User: A phenylalanine in a loop is the only aromatic residue at a site otherwise rich in methionines and acidic side chains. The site belongs to a bacterial protein containing a HicB-like antitoxin domain, and the starting design against it is a 76-residue minibinder.

Target sequence: MKTKLKMIYWKGERFWVGKLIEHPEIMTQGETLEELEENMKDAYMLMTMEDVPEKHKVKELTIPVLKEKTLLKG

Starting binder: SERRLAALEQVEFIGREIQSQPYSRRQLEKRIRVLVRATRKKISEDEFLDALSEVASEEIVEIARRVAREEYAAAQ

Modelled complex:
């Protein structure tokens, strides 16, 4: 199963910086956007790994996003 | 080299962010590990720790010493 996450990102002086919207404590960087994306995947896996027992279950959740706020902006 | 300099600047930039946030010790270790993994192929363990020490407290650097040792050893 794959998880879709949203990254906000920007270019600093010498490298890209990114943060995950769903996990704002996860922030990383890269010299190129491709490197940033790779580092962010690794960061996500690392930041969530130690909170999970070796034996565990995975379940997909559908969580409603408040689309009315998007419509009000648009 | 430019890649080495960029990595040192990354350590300083992210190190300041780590220093400024109210992380639990567990989250702090994870954040430092993320930073080490993102930069370890471009700079040595000593260079990483030296750069981090410019911007972070001795408490954070002490944690980072252990984490970096683990991550640099694992890269080999």
């Amino acid at each position: 199963m794959k998880t879709k996450l949203k990254m906000i990102y920007w270019k600093g002086e010498r490298f890209w910086v990114g943060k995950l919207i769903e996990h704002p404590e996860i922030m990383t960087q890269g010299e190129t956007l491709e490197e940033l994306e790779e580092n962010m995947k690794d960061a996500y896996m690392l930041m969530t790994m130690e909170d999970v027992p070796e034996k565990h279950k995975v379940k997909e959740l559908t969580i409603p996003v408040l689309k009315e706020k998007t419509l009000l902006k648009g | 080299s430019e890649r080495r300099l960029a990595a040192l600047e990354q350590v300083e930039f992210i190190g300041r962010e780590i220093q400024s946030q109210p992380y639990s010790r567990r989250q702090l270790e994870k954040r430092i590990r993320v930073l080490v993994r993102a930069t370890r192929k471009k700079i040595s363990e000593d260079e990483f720790l030296d750069a981090l020490s410019e911007v972070a407290s001795e408490e954070i650097v002490e944690i980072a010493r252990r984490v970096a040792r683990e991550e640099y050893a694992a890269a080999q």

How should I read the comparisons between designs?

Reply: Each candidate makes one or more substitutions in the template, meaning the best binder so far. However plausible they look, all structures and binding effects here are computed, not measured. The first template is the starting design, which has no reliably predicted position on the target.

User: How does E17F, in the binder's first helix, alter the interaction?

Reply: The predicted interaction is about the same. Neither the glutamate nor the phenylalanine version settles into a dependable pose, so there are no contacts to compare. The template keeps E17.

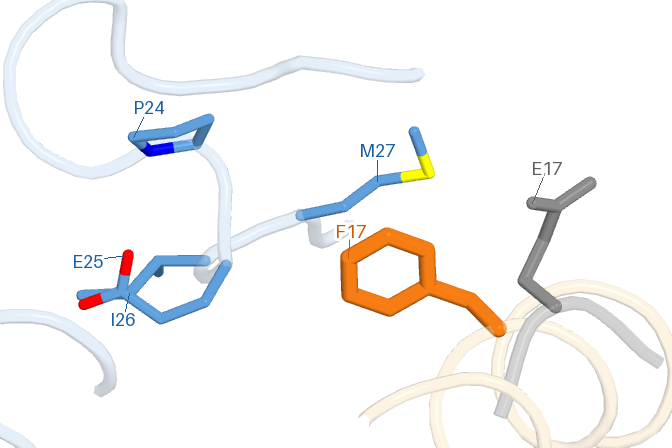
Binder substitution E17F is shown with target P24, E25, I26 and M27, with the old side chain gray, the new one orange and target residues blue. Only one of the repeated predictions is pictured each time, with dashes for its possible hydrogen bonds; a bond that most other predictions lack is treated as absent in the text.

User: Is complex formation favoured or disfavoured by R3H in the first helix, with R26Y and A38K in the second?

Reply: Disfavoured, according to the prediction. Two arginines give way to rings, and a small alanine becomes a long, charged lysine. With the placement still uncertain, the decline cannot be traced to any contact, and the template stays.

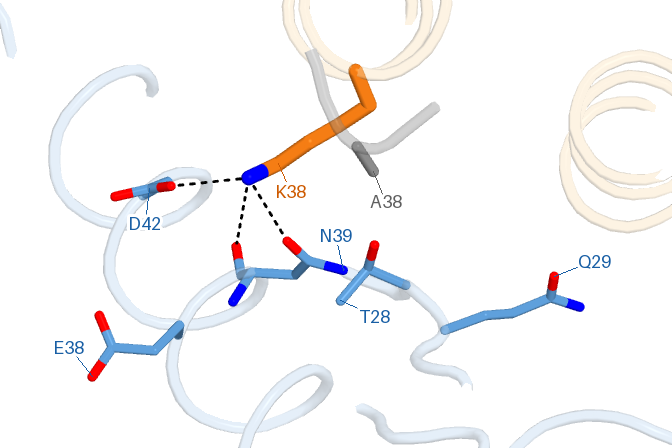
Binder substitution A38K is shown with target T28, Q29, E38, N39 and D42.

User: Does the binder attach better after E9D, F13L and V34A?

Reply: No, it is predicted to attach less well. All three substitutions shrink a side chain, two in the first helix and one in the second. No trustworthy pose is available to explain the result, and none is kept.

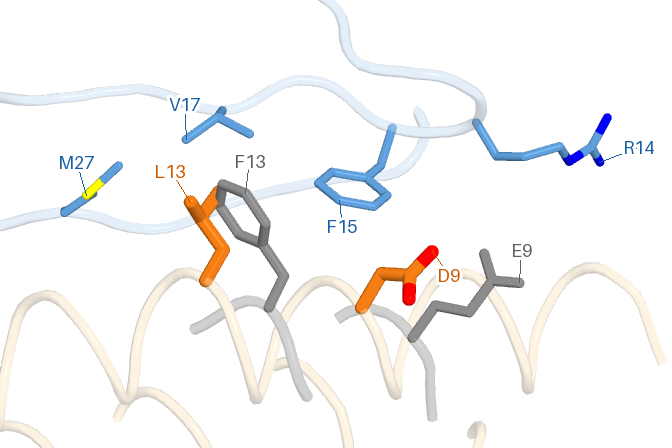
Binder substitutions F13L and E9D are shown with target R14, F15, V17 and M27.

User: Is binding lower or higher after Q19A and R31K?

Reply: Predicted binding is higher, and a well-defined pose appears. In the binder's second helix, K31 hydrogen-bonds to the backbone of target E25 and rests against target M47. Lysine suits such a spot, with an amine for the backbone and a hydrocarbon stem for the methionine. Binder A19, in the first helix, makes no lasting contact. That suggests K31 matters more, but the two are not separated here. Both enter the template.

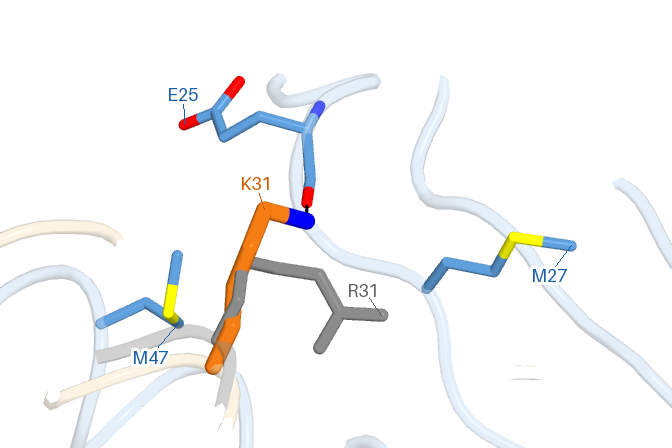
Binder substitution R31K is shown with target E25, M27 and M47.

User: How would you categorise E9P with L35P: affinity-enhancing, affinity-reducing or affinity-neutral?

Reply: Affinity-reducing in the model. In the template, E9 lies against target R14 and forms a salt bridge with it, while L35 just grazes target Q29. The candidate has no clear pose. Proline lacks the backbone hydrogen that a helix relies on, so these substitutions may distort both contacting helices. They are dropped.

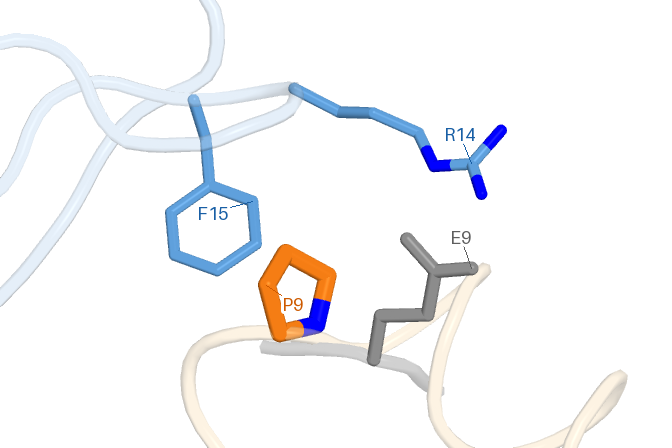
Binder substitution E9P, laid onto the template's pose, is shown with target R14 and F15.

User: Tighter or looser binding after R3N, K30Y and K31F?

Reply: Far looser, as predicted. The template's K30 and K31 both lean on target M47, and they hydrogen-bond to the target backbone at M47 and E25, respectively. K30 also pairs with target D51, while binder R3 only brushes target E31. The candidate cannot be placed reliably. Losing three positive charges beside an acidic surface is a plausible cause, though each one's share is unknown. The template is unchanged.

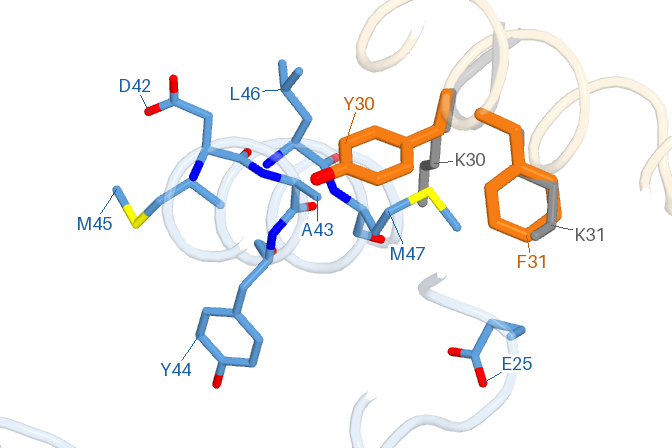
Binder substitutions K30Y and K31F, laid onto the template's pose, are shown with target E25 and D42 through M47.

User: What do A38S and T39H, both in the second helix, do to the interaction?

Reply: The predicted interaction is diminished. Binder A38 makes glancing contact with target T28, Q29, E35 and N39, and binder T39 with target Q29. With serine and the bulkier histidine the pose becomes uncertain, and those faint contacts do not say why. Neither substitution is retained.

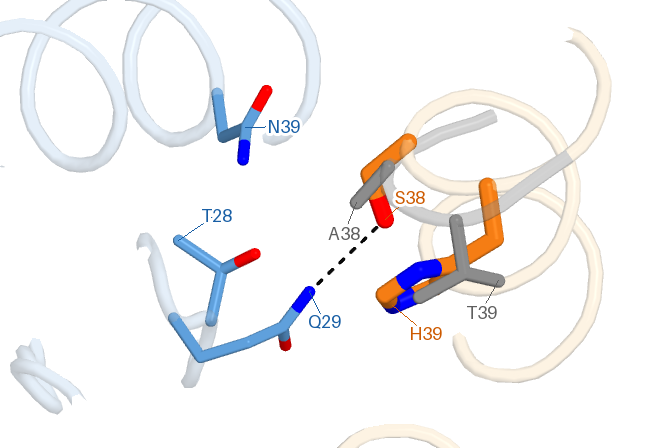
Binder substitutions A38S and T39H are shown with target T28, Q29 and N39.

User: Does F13L on its own favour or disfavour complex formation?

Reply: It is predicted to disfavour it. The binder's F13 ring sits against target F15, V17 and M27, a hydrophobic patch, whereas the leucine version has no settled pose. Leucine is also hydrophobic, so the ring's size and flat face probably matter. F13 stays.

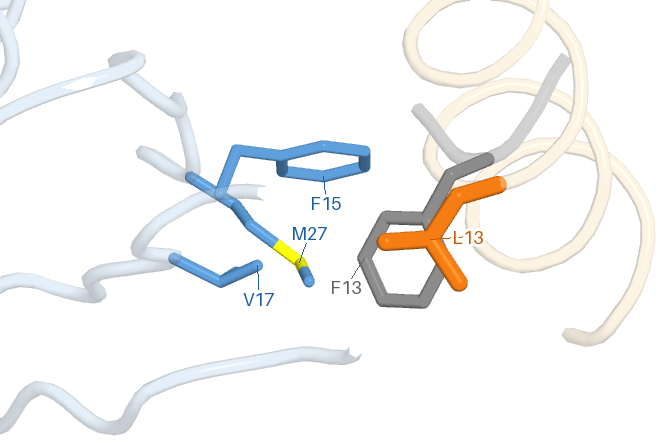
Binder substitution F13L is shown with target F15, V17 and M27.

User: Does the binder attach better than before with A38T?

Reply: Yes, it is predicted to attach better. Where alanine only skims the surface, threonine hydrogen-bonds to target Q29 and nestles against target N39. Its hydroxyl and methyl groups seem to give this polar spot a bonding partner and a little extra filling. T38 joins the template.

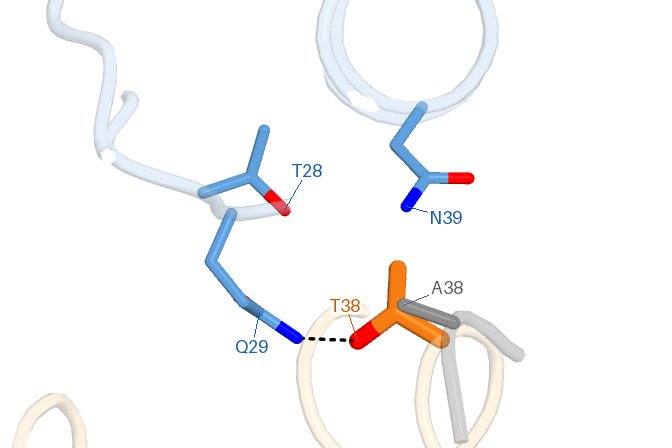
Binder substitution A38T is shown with target T28, Q29 and N39.

User: Is binding lower or higher with R37L, one position earlier?

Reply: Lower, by the prediction. Binder R37 lies against target L46, which leucine hardly reaches. Elsewhere, binder K31 gains packing with target E25, but binder K30 loses its hydrogen bond to the backbone of target M47. Arginine's long stem apparently serves this hydrophobic contact better than a shorter, branched side chain, and R37 remains.

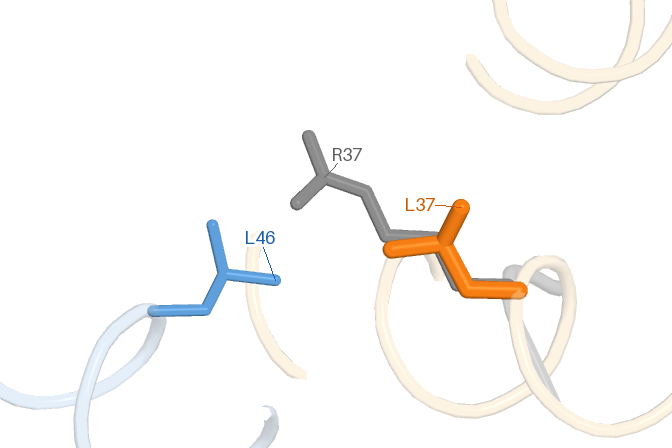
Binder substitution R37L is shown with target L46.

User: Which affinity category fits E58P, in the fourth helix?

Reply: Affinity-neutral, as modelled. Neither glutamate nor proline makes a persistent contact with the target from there. The proline seems tolerated but offers no advantage, so the template keeps E58.

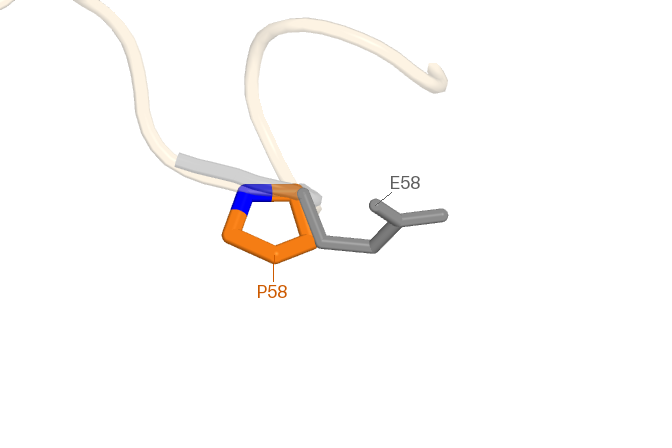
Binder substitution E58P is shown, with no target residue close enough to draw.

User: Tighter or looser after F13T together with T38H?

Reply: Predicted binding is looser. Binder H38 trades threonine's hydrogen bond to target Q29 for bonds to target T28 and D42, and it presses against target T28, N39 and A43. Binder T13, however, retains only a light touch on target F15 where the ring covers the hydrophobic patch. Given the F13L result, that loss may outweigh anything histidine adds, although histidine's own effect is unknown. Both are discarded.

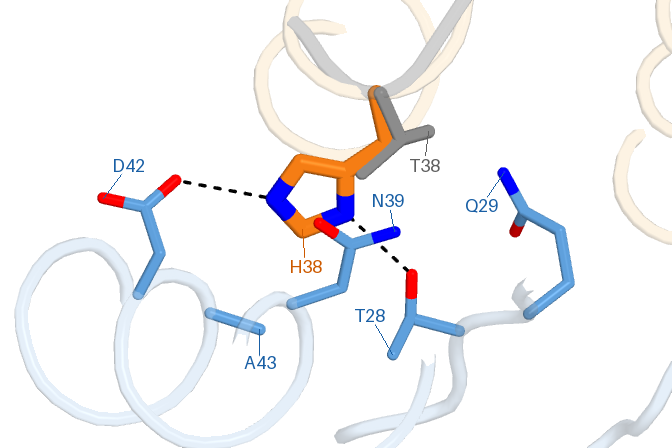
Binder substitution T38H is shown with target T28, Q29, N39, D42 and A43.

User: How does E9Y change the interaction?

Reply: It diminishes the computed interaction. Tyrosine still rests against target R14, as glutamate does, but cannot form the salt bridge. The negative charge therefore appears to contribute something that contact alone does not, and the template retains E9.

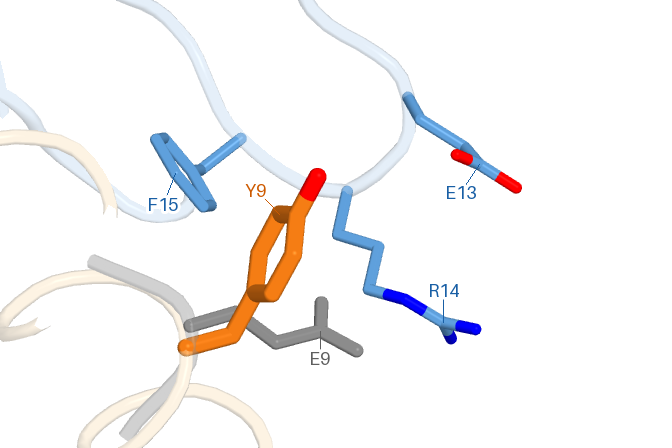
Binder substitution E9Y is shown with target E13, R14 and F15.

User: Is the complex favoured or disfavoured by E12L, R26E and K31R?

Reply: Strongly disfavoured in the prediction. Binder E12 has no stable contact to lose, but binder R26 forms a salt bridge with target D51, which a glutamate would be expected to repel. K31R replaces the lysine that engages target M47 and the E25 backbone with the starting arginine. The candidate has no dependable pose, and either of those two changes could be responsible. The template stands.

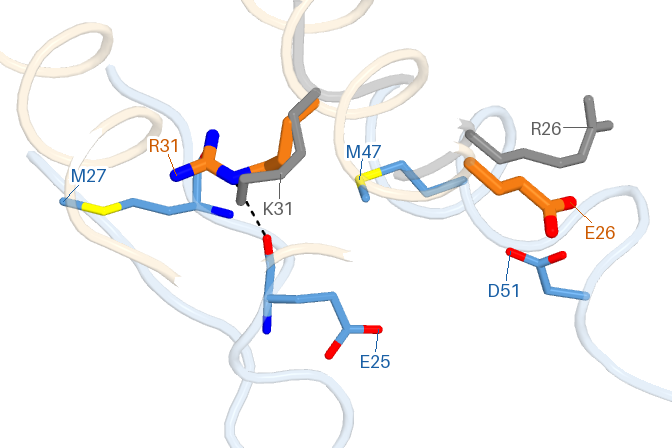
Binder substitutions K31R and R26E are shown with target E25, M27, M47 and D51.

User: Does Q10F, in the first helix, make the binder attach better?

Reply: No, it is expected to attach far less well. Binder Q10 fits against target F15 and Q29 and hydrogen-bonds to the latter. With phenylalanine, a definite pose is lost. A ring might seem a natural neighbour for target F15, but it cannot supply the amide's hydrogen bond, which is a likely reason. Q10 stays.

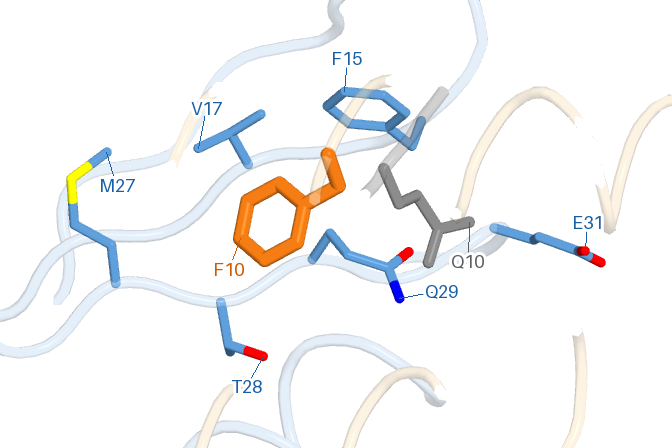
Binder substitution Q10F is shown with target F15, V17, M27, T28, Q29 and E31.

User: Lower or higher binding after Q27T, in the second helix?

Reply: Higher, in the model. Binder Q27 has no consistent contact, while threonine lightly touches target M47. So faint a contact does not really explain the gain, but T27 is carried into the template.

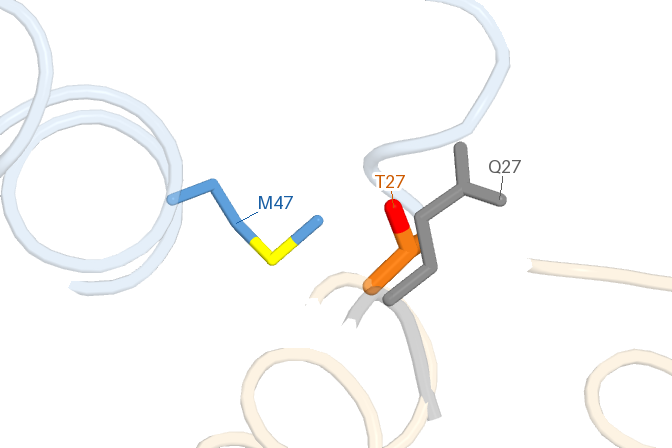
Binder substitution Q27T is shown with target M47.

User: Are L5A, L8R and T39L together affinity-enhancing, affinity-reducing or affinity-neutral?

Reply: Affinity-enhancing, as computed. Binder positions 5 and 8, in the first helix, have no sustained target contact before or after, and position 39 grazes target Q29 either way. The contacts change elsewhere: binder I14 now sits against target T28 and Q29, while binder F13 loses its packing with target M27. The first helix may be seated a little differently, but no single substitution can take the credit. All three join the template.

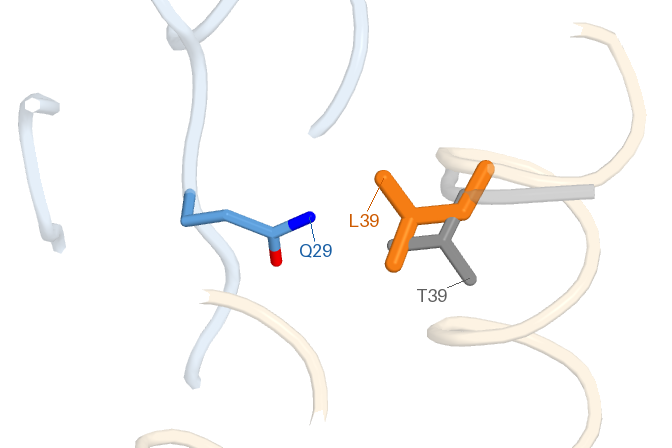
Binder substitution T39L is shown with target Q29.

User: Tighter or looser binding with Q10L?

Reply: Much looser, according to the prediction. In this template, Q10 hydrogen-bonds to both Q29 and E31 of the target while lying against its F15 and Q29. The leucine candidate has no reliable placement. Leucine is close to glutamine in size, so this result and Q10F together point to the polar amide as the important feature. Q10 is kept.

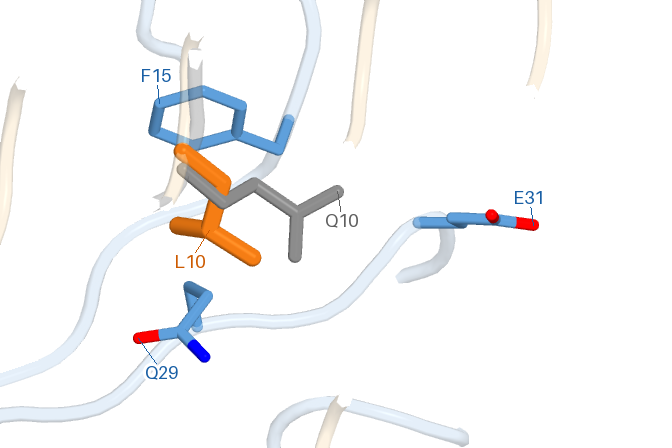
Binder substitution Q10L is shown with target F15, Q29 and E31.

User: How does R37D alter the interaction?

Reply: The predicted interaction is greatly diminished. Aspartate still contacts target L46, but it puts a negative charge near target D42, and binder K30 and R33 both lose their packing with L46. Repulsion would help explain why this costs more than the uncharged leucine does at the same position. The template keeps R37.

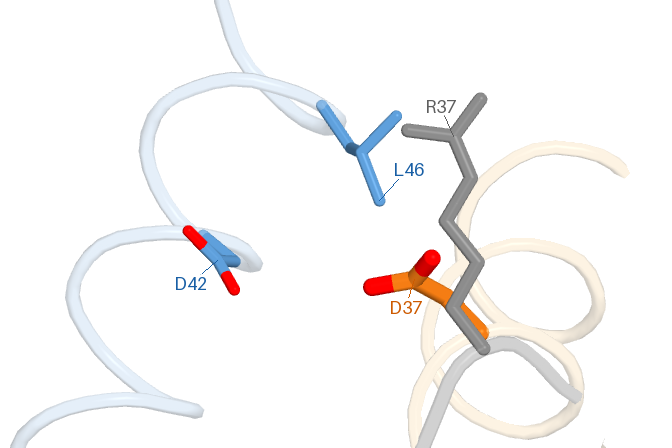
Binder substitution R37D is shown with target D42 and L46.

User: Which design comes out best overall?

Reply: The template carrying L5A, L8R, Q19A, Q27T, R31K, A38T and T39L. It is predicted to bind far better than the starting design, with a confidently modelled interface.

Final binder: SERRAAAREQVEFIGREIASQPYSRRTLEKKIRVLVRTLRKKISEDEFLDALSEVASEEIVEIARRVAREEYAAAQ

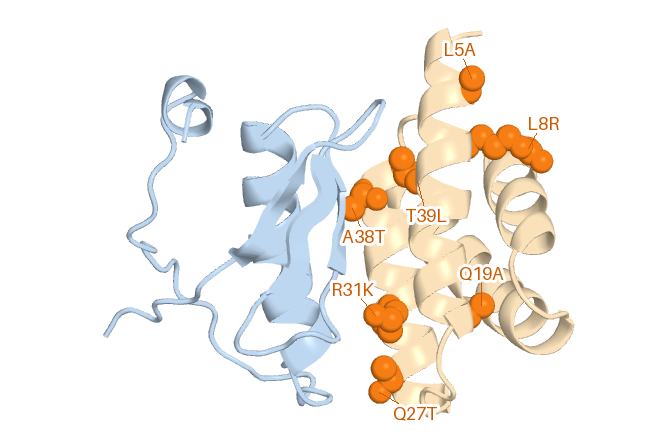
The whole final complex is shown with the target pale blue, the binder pale orange and side chains that differ from the start as orange spheres.

User: What does this target want from a binder?

Reply: The predictions favour two helices that cover the target's hydrophobic patches and meet its Q29 with hydrogen bonds. On the binder's first helix, they favour glutamine at position 10, bonding to target Q29 and E31, and phenylalanine at 13, against target F15 and V17. Glutamate at 9 pairs with target R14. Binder I14 and E17 add packing around target M27.

On the second helix, they favour threonine at 38, beside target Q29 and N39, and long, positive side chains along the target's L46 and M47. Binder K30 and K31 combine packing with hydrogen bonds to the target backbone, while R33 and R37 lie against target L46. Binder V34 contacts target A43, L46 and M47. Of these positions, only 37 and 38 are examined singly, so the other preferences are less certain. Threonine at binder position 27 also helps, for unclear reasons. Further salt bridges link binder E2 to target R14, binder R3 to target E31, and binder K42 to target E31 and E35.

The predictions argue against hydrophobic replacements at binder position 10, smaller side chains at 13, losing the charge at 9, and a shorter or, especially, acidic residue at 37. More tentatively, because the evidence comes from combined substitutions, they disfavour prolines in the two contacting helices and the removal of positive charges facing the target's acidic residues.